# Mutating a nanobody against a Paenibacillus nucleotidyltransferase domain-containing protein

Target sequence: MKMIIFKVSGVLMKKEVSPDVLRSAKLFSEELLKRYLSIEQVLLFGSQVNGTAKPNSDIDILVIVHDYDEREAINREGFQIKYEIDQRIHFNAVTYEFNEPFIDRIRPGAVEIYSK

Starting nanobody, numbered sequentially rather than by an antibody scheme: QVQLQESGGGLVQAGGSLRLSCAASGSITSDDAMGWYRQAPGKQRELVAVIGEKRTKYADSVKGRFTISRDNAKNTVYLQMDSLRPEDTAVYYCNALQLGRSPREYWGQGTQVTVSS

The two are predicted to dock like this:
């Protein structure tokens, strides 16, 4: 387990994330960034970061984009990318404009993989 | 498990109107974004309109002619299509992004809209 430090409202938080999960999330983020221009943030969330992960748990990734057309493209095309990296990855691309309440609930407890 | 059921498609003359409906079943709530996409023969699927809790967005090609609306009590989204043109001919798909711990995107089966000249 690898300890990850992040800030929530000025308080540093520590999370334990498996190194292989973190590696897979980072590789997935890097591949998306090569193809899409409006990605603002990539978050790891869910059981992998809240201490409830089991051996076959999904790797939950939220991709926050600005361009709504890129949201659909990522959701359509990211399946092939995750297949080549780690089949446990479950991802969704969302926009802050239309998914603000959900993003605001997820971000405080998430591990940030990428930020523009 | 979410199911999306479109209705209201059909054949209409240019200048006419149609109203599409999409009823969502299962775990879709008012927090979830819903919308309409369309795909014409030989073209890629494109966004038509999307509605979130506070905002709407329209493709430039339909602004002023189409109106998206939502009835949260019925968990149903509507697309009012006025001043229809032959180029609006397409299969129209309902879309929902279910929010939660693990977001899921759902698509309806599609409904055909055909606008004759």
């Amino acid at each position: 387990m690898k300890m990850i430090i992040f800030k929530v409202s000025g308080v540093l938080m520590k999370k334990e994330v498996s190194p292989d999960v973190l590696r897979s999330a980072k590789l997935f983020s890097e591949e998306l960034l090569k193809r899409y221009l409006s990605i603002e943030q990539v978050l790891l969330f869910g059981s992998q970061v809240n201490g409830t992960a089991k051996p076959n748990s999904d790797i939950d990734i939220l991709v926050i984009v600005h361009d709504y057309d890129e949201r659909e493209a990522i959701n359509r095309e990211g399946f092939q990318i995750k297949y080549e990296i780690d089949q446990r990855i479950h991802f969704n691309a969302v926009t802050y404009e239309f998914n603000e309440p959900f993003i605001d609930r997820i971000r405080p407890g998430a591990v940030e993989i990428y930020s523009k | 498990q979410v199911q999306l059921q479109e209705s209201g498609g059909g054949l209409v003359q240019a200048g006419g109107s149609l109203r599409l409906s999409c009823a969502a079943s299962g775990s879709i709530t008012s927090d979830d974004a819903m919308g309409w996409y369309r795909q014409a023969p030989g073209k890629q699927r494109e966004l038509v309109a999307v509605i979130g809790e506070k905002r709407t967005k329209y493709a430039d090609s339909v602004k002023g002619r189409f109106t998206i609306s939502r009835d949260n009590a019925k968990n149903t989204v509507y697309l009012q299509m006025d001043s229809l043109r032959p180029e609006d001919t397409a299969v129209y798909y309902c879309n929902a992004l279910q929010l939660g711990r693990s977001p899921r995107e759902y698509w309806g089966q599609g409904t055909q809209v055909t606008v004759s000249s």

All structures and binding changes here are computer predictions, not measurements.

## R55→Y + L99→Y + E105→D

The nanobody's R55 rests against target E97 and F98, and its L99 against target F102. Its E105 forms a salt bridge with target R71 and a hydrogen bond with N75.

The mutant is predicted to bind about as well, and the starting design remains the incumbent. The model cannot place it reliably, so contacts do not explain this tolerance.

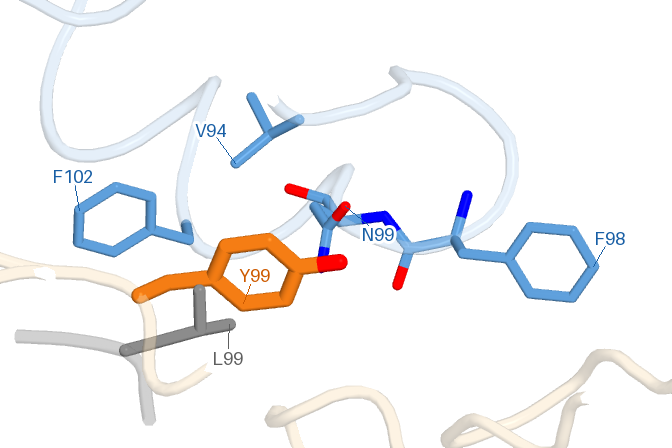
L99→Y overlaid on the earlier pose near target F98 and F102, with the old side chain gray, the new one orange and target residues blue. Dashes in these pictures mark polar contacts in a single prediction; the text goes by what most predictions agree on, which may be fewer bonds.

## N95→L + P103→R + E105→D

In the nanobody's CDR3 loop, N95 grazes target R71, which E105 pairs with. P103 lies against target N92 and F102, its backbone hydrogen-bonded to N92.

These mutations are predicted to diminish binding. No dependable structure emerges, though a long, charged arginine may suit proline's partly nonpolar site poorly.

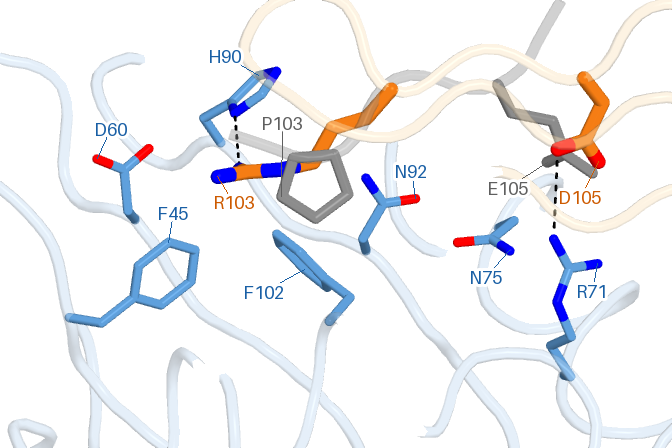
P103→R and E105→D with target R71, N75, N92 and F102.

## R55→K + L99→Q + S102→R

Nanobody R55 and L99 cover target E97, F98 and F102, while S102 only brushes target F45, D60 and H90.

The mutant is predicted to bind better and becomes the incumbent. Its R102 forms salt bridges with target D58 and D60 and lies against F45 and H90. K55 keeps the old contacts, Q99 adds contact with target N99 and a hydrogen bond to the F102 backbone, and the nanobody's G100 backbone now bonds to target R105. Reaching the acidic pair probably helps, although no mutation is tested alone.

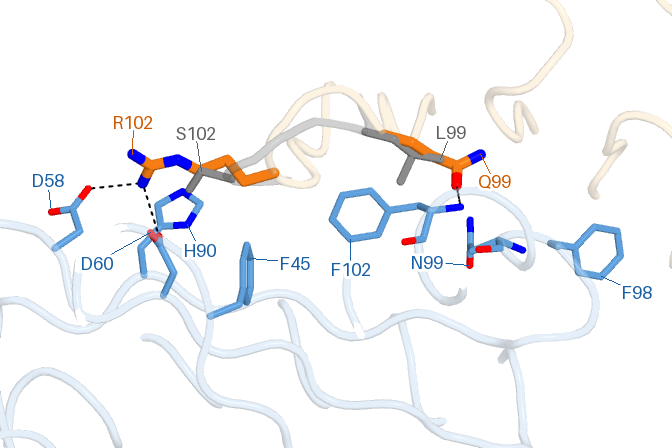
S102→R and L99→Q with target D58, D60, H90, N99 and F102.

## K55→Y + P103→V + E105→Y

The incumbent's K55 touches target E97 and F98, P103 meets target N92, V94 and F102, and E105 holds target R71 and N75.

By the model, this mutant is far less likely to bind. Its pose is uncertain, but losing the negative charge beside R71 is a plausible cost.

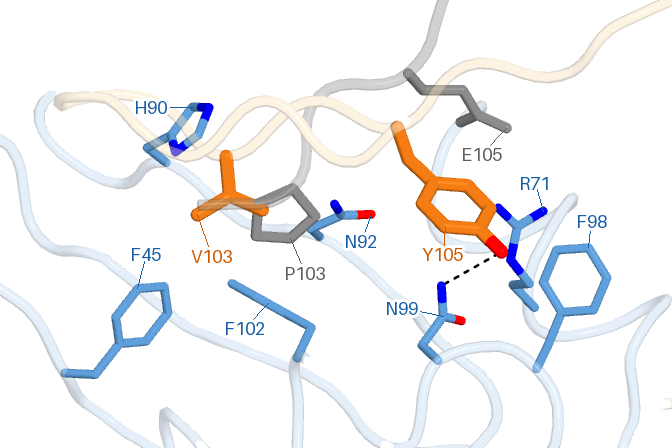
P103→V and E105→Y with target R71, N92 and F102.

## E105→Q

Only nanobody E105, the partner of target R71 and N75, changes here.

The swap is predicted to be damaging. There is no reliable pose to inspect, but glutamine keeps glutamate's size and can still hydrogen-bond, which suggests that the charge matters.

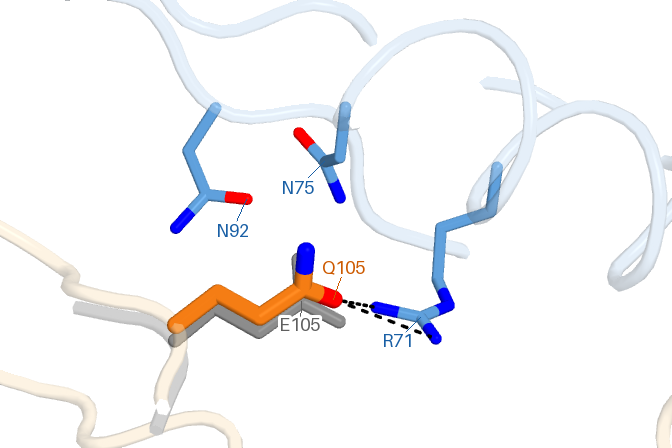
E105→Q with target R71, N75 and N92.

## K55→Y + K57→W + Q99→Y

Both CDR2 lysines lean on target F98, with K55 also touching target E97. Nanobody Q99 contacts target N99 and bonds to the F102 backbone.

Predicted binding is much worse, and the placement is unresolved. Three bulky rings may crowd this surface, although tyrosines at 55 and 99 are tolerated in the first mutant.

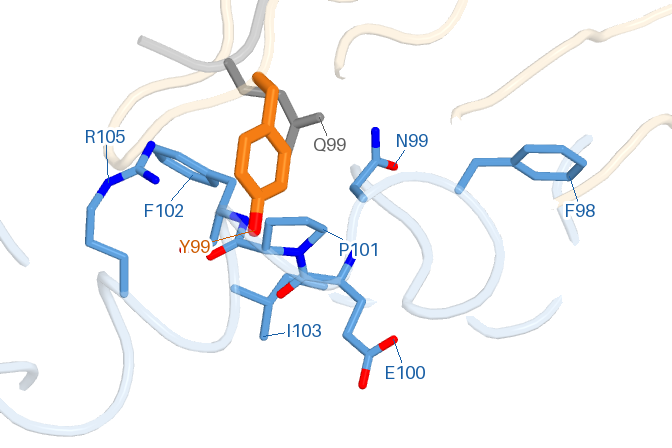
Q99→Y overlaid on the earlier pose near target N99, F102 and R105.

## Q99→Y + R102→G + E105→Y

All three nanobody residues make polar contacts: Q99 with the target's F102 backbone, R102 with its D58 and D60, and E105 with its R71 and N75.

The combination is predicted to diminish binding sharply. The model settles on no pose, but the replacements lack the charges those salt bridges require.

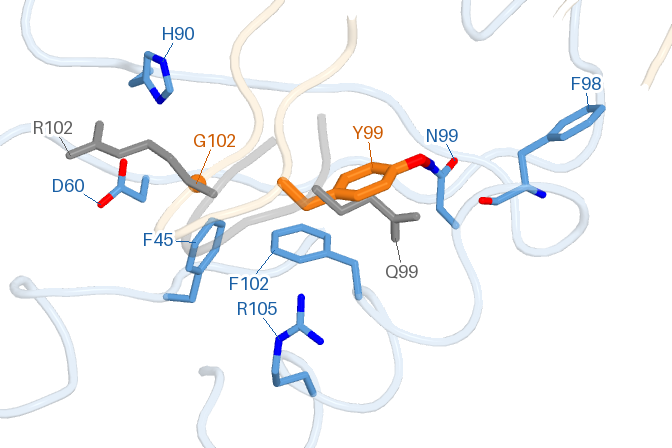
Q99→Y and R102→G with target D60, H90, N99 and F102.

## P103→I

Nanobody P103 sits against target N92, V94 and F102, with a backbone hydrogen bond to N92.

This mutation is predicted to boost binding and is carried forward. I103 keeps the same partners and the hydrogen bond. Elsewhere, nanobody L97 gains contact with target R71, while R102 loses its packing against target F45. Isoleucine may fill the nonpolar patch better, or removing proline may let the loop settle differently.

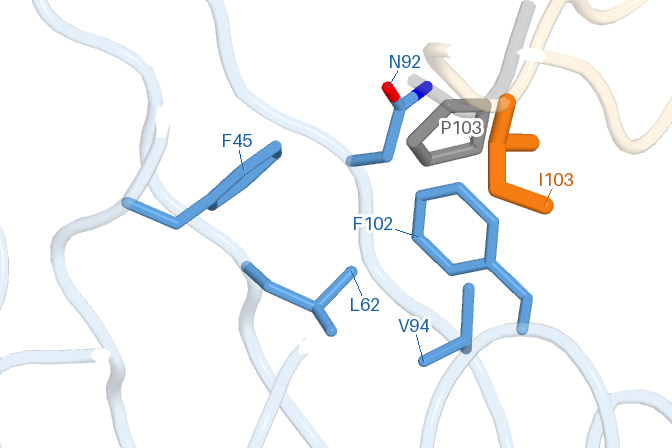
P103→I with target N92, V94 and F102.

## R101→E + R102→S + I103→A

Nanobody R101 skims target F102 and R105. R102 pairs with target D58 and D60, and I103 covers target N92, V94 and F102.

The mutant is predicted to bind far worse. Its S102 makes no salt bridges, A103 keeps the backbone bond but no longer reaches V94, and E101 makes only glancing contact. The shorter side chains probably give up both charge pairing and packing.

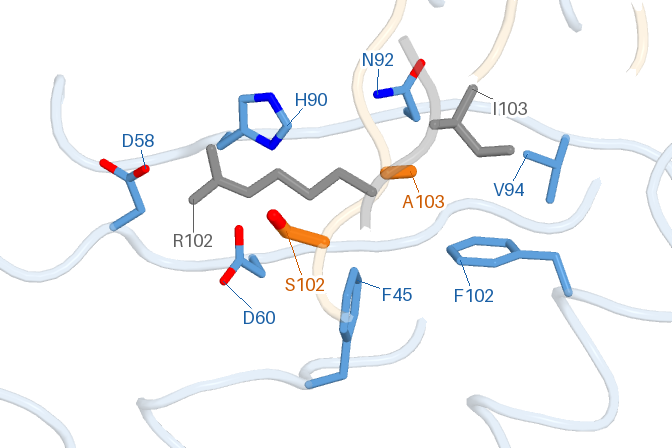
I103→A and R102→S with target D58, D60, N92 and V94.

## N95→I + R102→Y + E105→K

Nanobody N95 lightly touches target R71, E105 forms a salt bridge with it, and R102 engages the target's aspartate pair.

These changes are predicted to be severely damaging. Without a trustworthy pose the reason is conjecture, but tyrosine cannot replace arginine's charge, and lysine could repel R71.

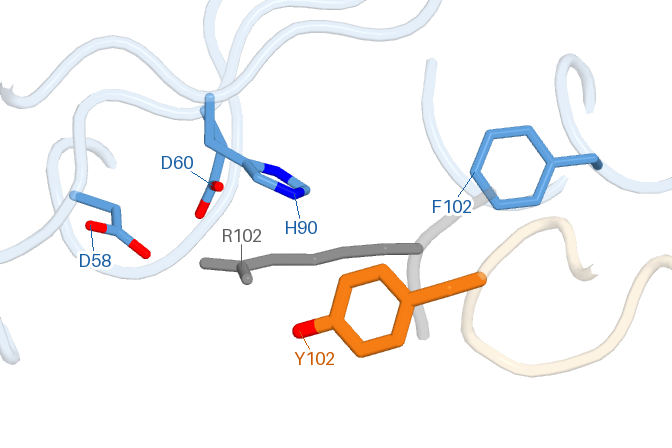
R102→Y with target D58, D60 and H90.

## E105→G

Glycine removes the nanobody side chain that reaches target R71 and N75.

The model rates this mutant less likely to bind. G105 has no stable target contact, nanobody R45 loses its salt bridge to target E72, and L97 loses its packing against R71. As with glutamine, leaving R71 without an acidic partner is the likely cost.

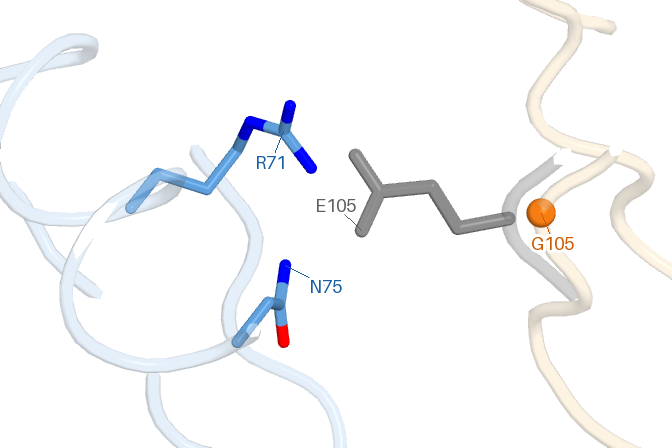
E105→G with target R71 and N75.

## N95→K

Nanobody N95 makes only marginal contact with target R71.

Lysine is predicted to be tolerated, with no clear gain, so the incumbent stays. K95 forms a salt bridge with target E72 but sits near the positive R71, and nanobody R45 loses its own bridge to E72. These effects may cancel.

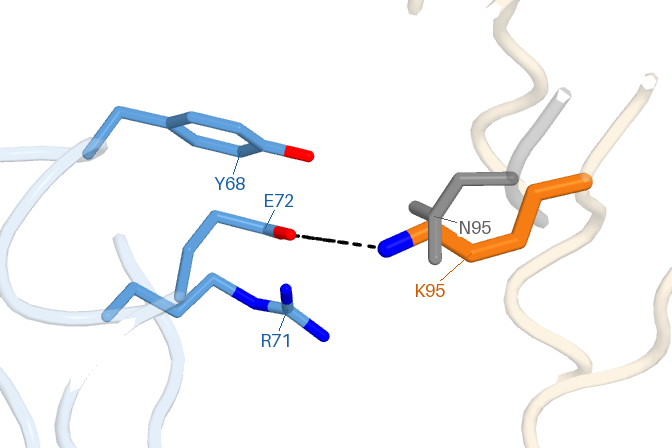
N95→K with target Y68, R71 and E72.

## L97→F + G100→E + R102→E

Nanobody L97 lies against target R71, the G100 backbone bonds to target R105, and R102 pairs with target D58 and D60.

Predicted binding falls steeply. F97 and E100 preserve the old contacts, but E102 loses the salt bridges, and nanobody Q99 loses its bond to the target backbone. Reversing the charge that faces the aspartates is the likeliest cause.

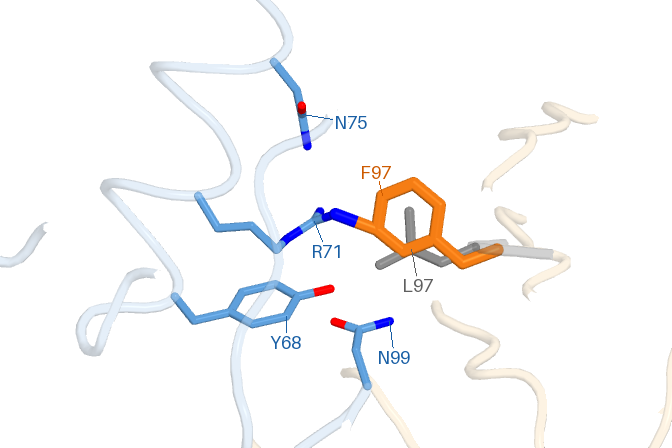
L97→F with target Y68, R71, N75 and N99.

## V50→W + K55→R + R102→N

Nanobody V50 nestles against target Y68 and F98, K55 against target E97 and F98, and R102 reaches the aspartate pair.

The mutant is much less likely to bind, by the model, and has no clear pose. Position 55 merely reverts to its starting residue, so suspicion falls on tryptophan's bulk and the lost charge at 102.

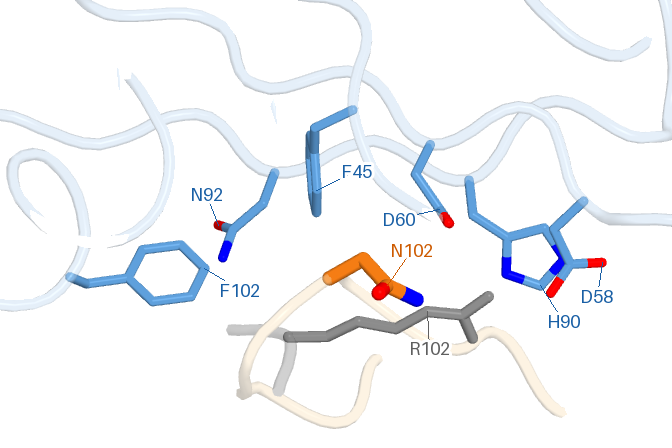
R102→N with target D58, D60 and H90.

## A33→P + L97→E + E105→N

In CDR1, A33 just grazes target Y68 and F98. Nanobody L97 rests on target R71, while E105 supplies that arginine's salt bridge.

This mutant is predicted to bind far better and becomes the incumbent. Its E97 takes over the bridge to R71 and hydrogen-bonds to target N99, leaving N105 almost out of contact. P33 settles against target F98, and nanobody Y37 shifts its hydrogen bond from target R71 to E72.

The acid at 105 seems dispensable once another position serves R71, though the gain cannot be assigned to any one mutation.

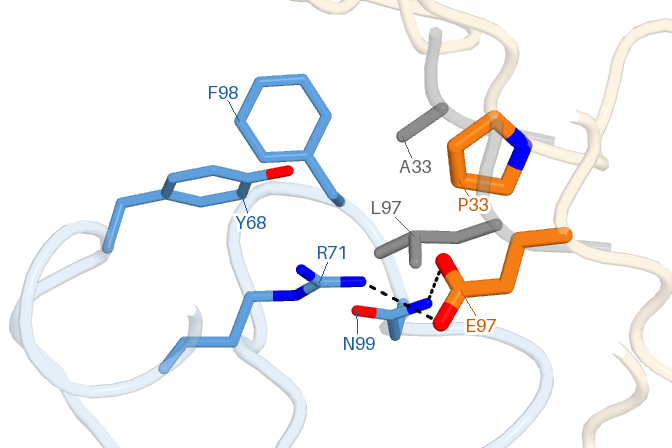
L97→E and A33→P with target Y68, R71, F98 and N99.

## K54→D

Nanobody K54, in CDR2, has no lasting contact with the target.

The charge reversal is predicted to be neutral and is not kept. D54 also makes no steady contact, which probably explains the indifference.

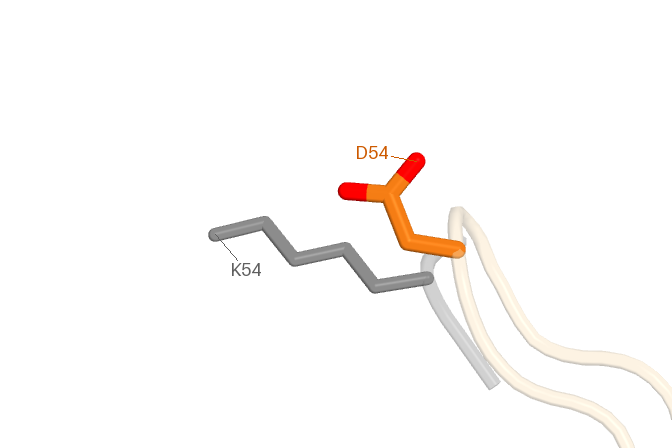
K54→D, with no target residue close enough to draw.

## G52→A

Nanobody G52 only brushes target F98.

Predicted binding is essentially unchanged, and the incumbent stands. The new methyl group meets F98, and nanobody D31 gains contact with target P101, but these additions apparently contribute little.

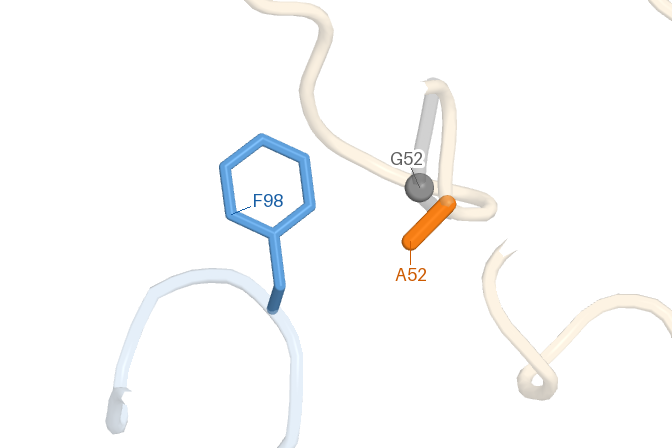
G52→A with target F98.

## What this target wants from a binder

The best design carries A33→P + R55→K + L97→E + L99→Q + S102→R + P103→I + E105→N and is predicted to bind far better than the start, with a confidently modelled interface.

Final sequence: QVQLQESGGGLVQAGGSLRLSCAASGSITSDDPMGWYRQAPGKQRELVAVIGEKKTKYADSVKGRFTISRDNAKNTVYLQMDSLRPEDTAVYYCNAEQQGRRIRNYWGQGTQVTVSS

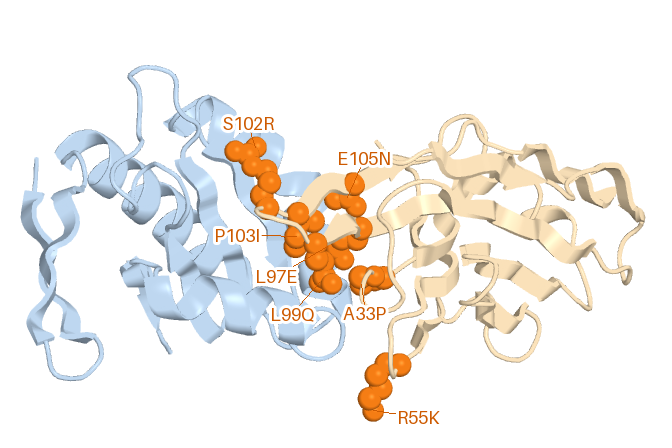
The final complex, with the target pale blue, the nanobody pale orange and side chains that differ from the start as orange spheres.

The predictions favor a CDR3 that complements the target's charges. Arginine at 102 meets target D58 and D60, and every mutant that replaces it fares far worse, though always alongside other mutations. Target R71 appears to want an acidic partner, supplied from nanobody position 105 or, in the best design, 97.

They also favor isoleucine over proline at 103, against target N92 and F102. Nearby, nanobody Q99 hydrogen-bonds to target N99, and the backbone at 99 and 100 bonds to target R105. The target's aromatic Y68 and F98 are covered by the nanobody's compact, nonpolar P33, L47 and V50, together with the long side chains of K55 and K57.

The predictions argue against removing or reversing the charge at 102 and against leaving target R71 unpaired. More tentatively, they disfavor tryptophan at 50 or 57, each seen only in combination. An extra contact alone, as at 52 or 95, need not improve predicted binding.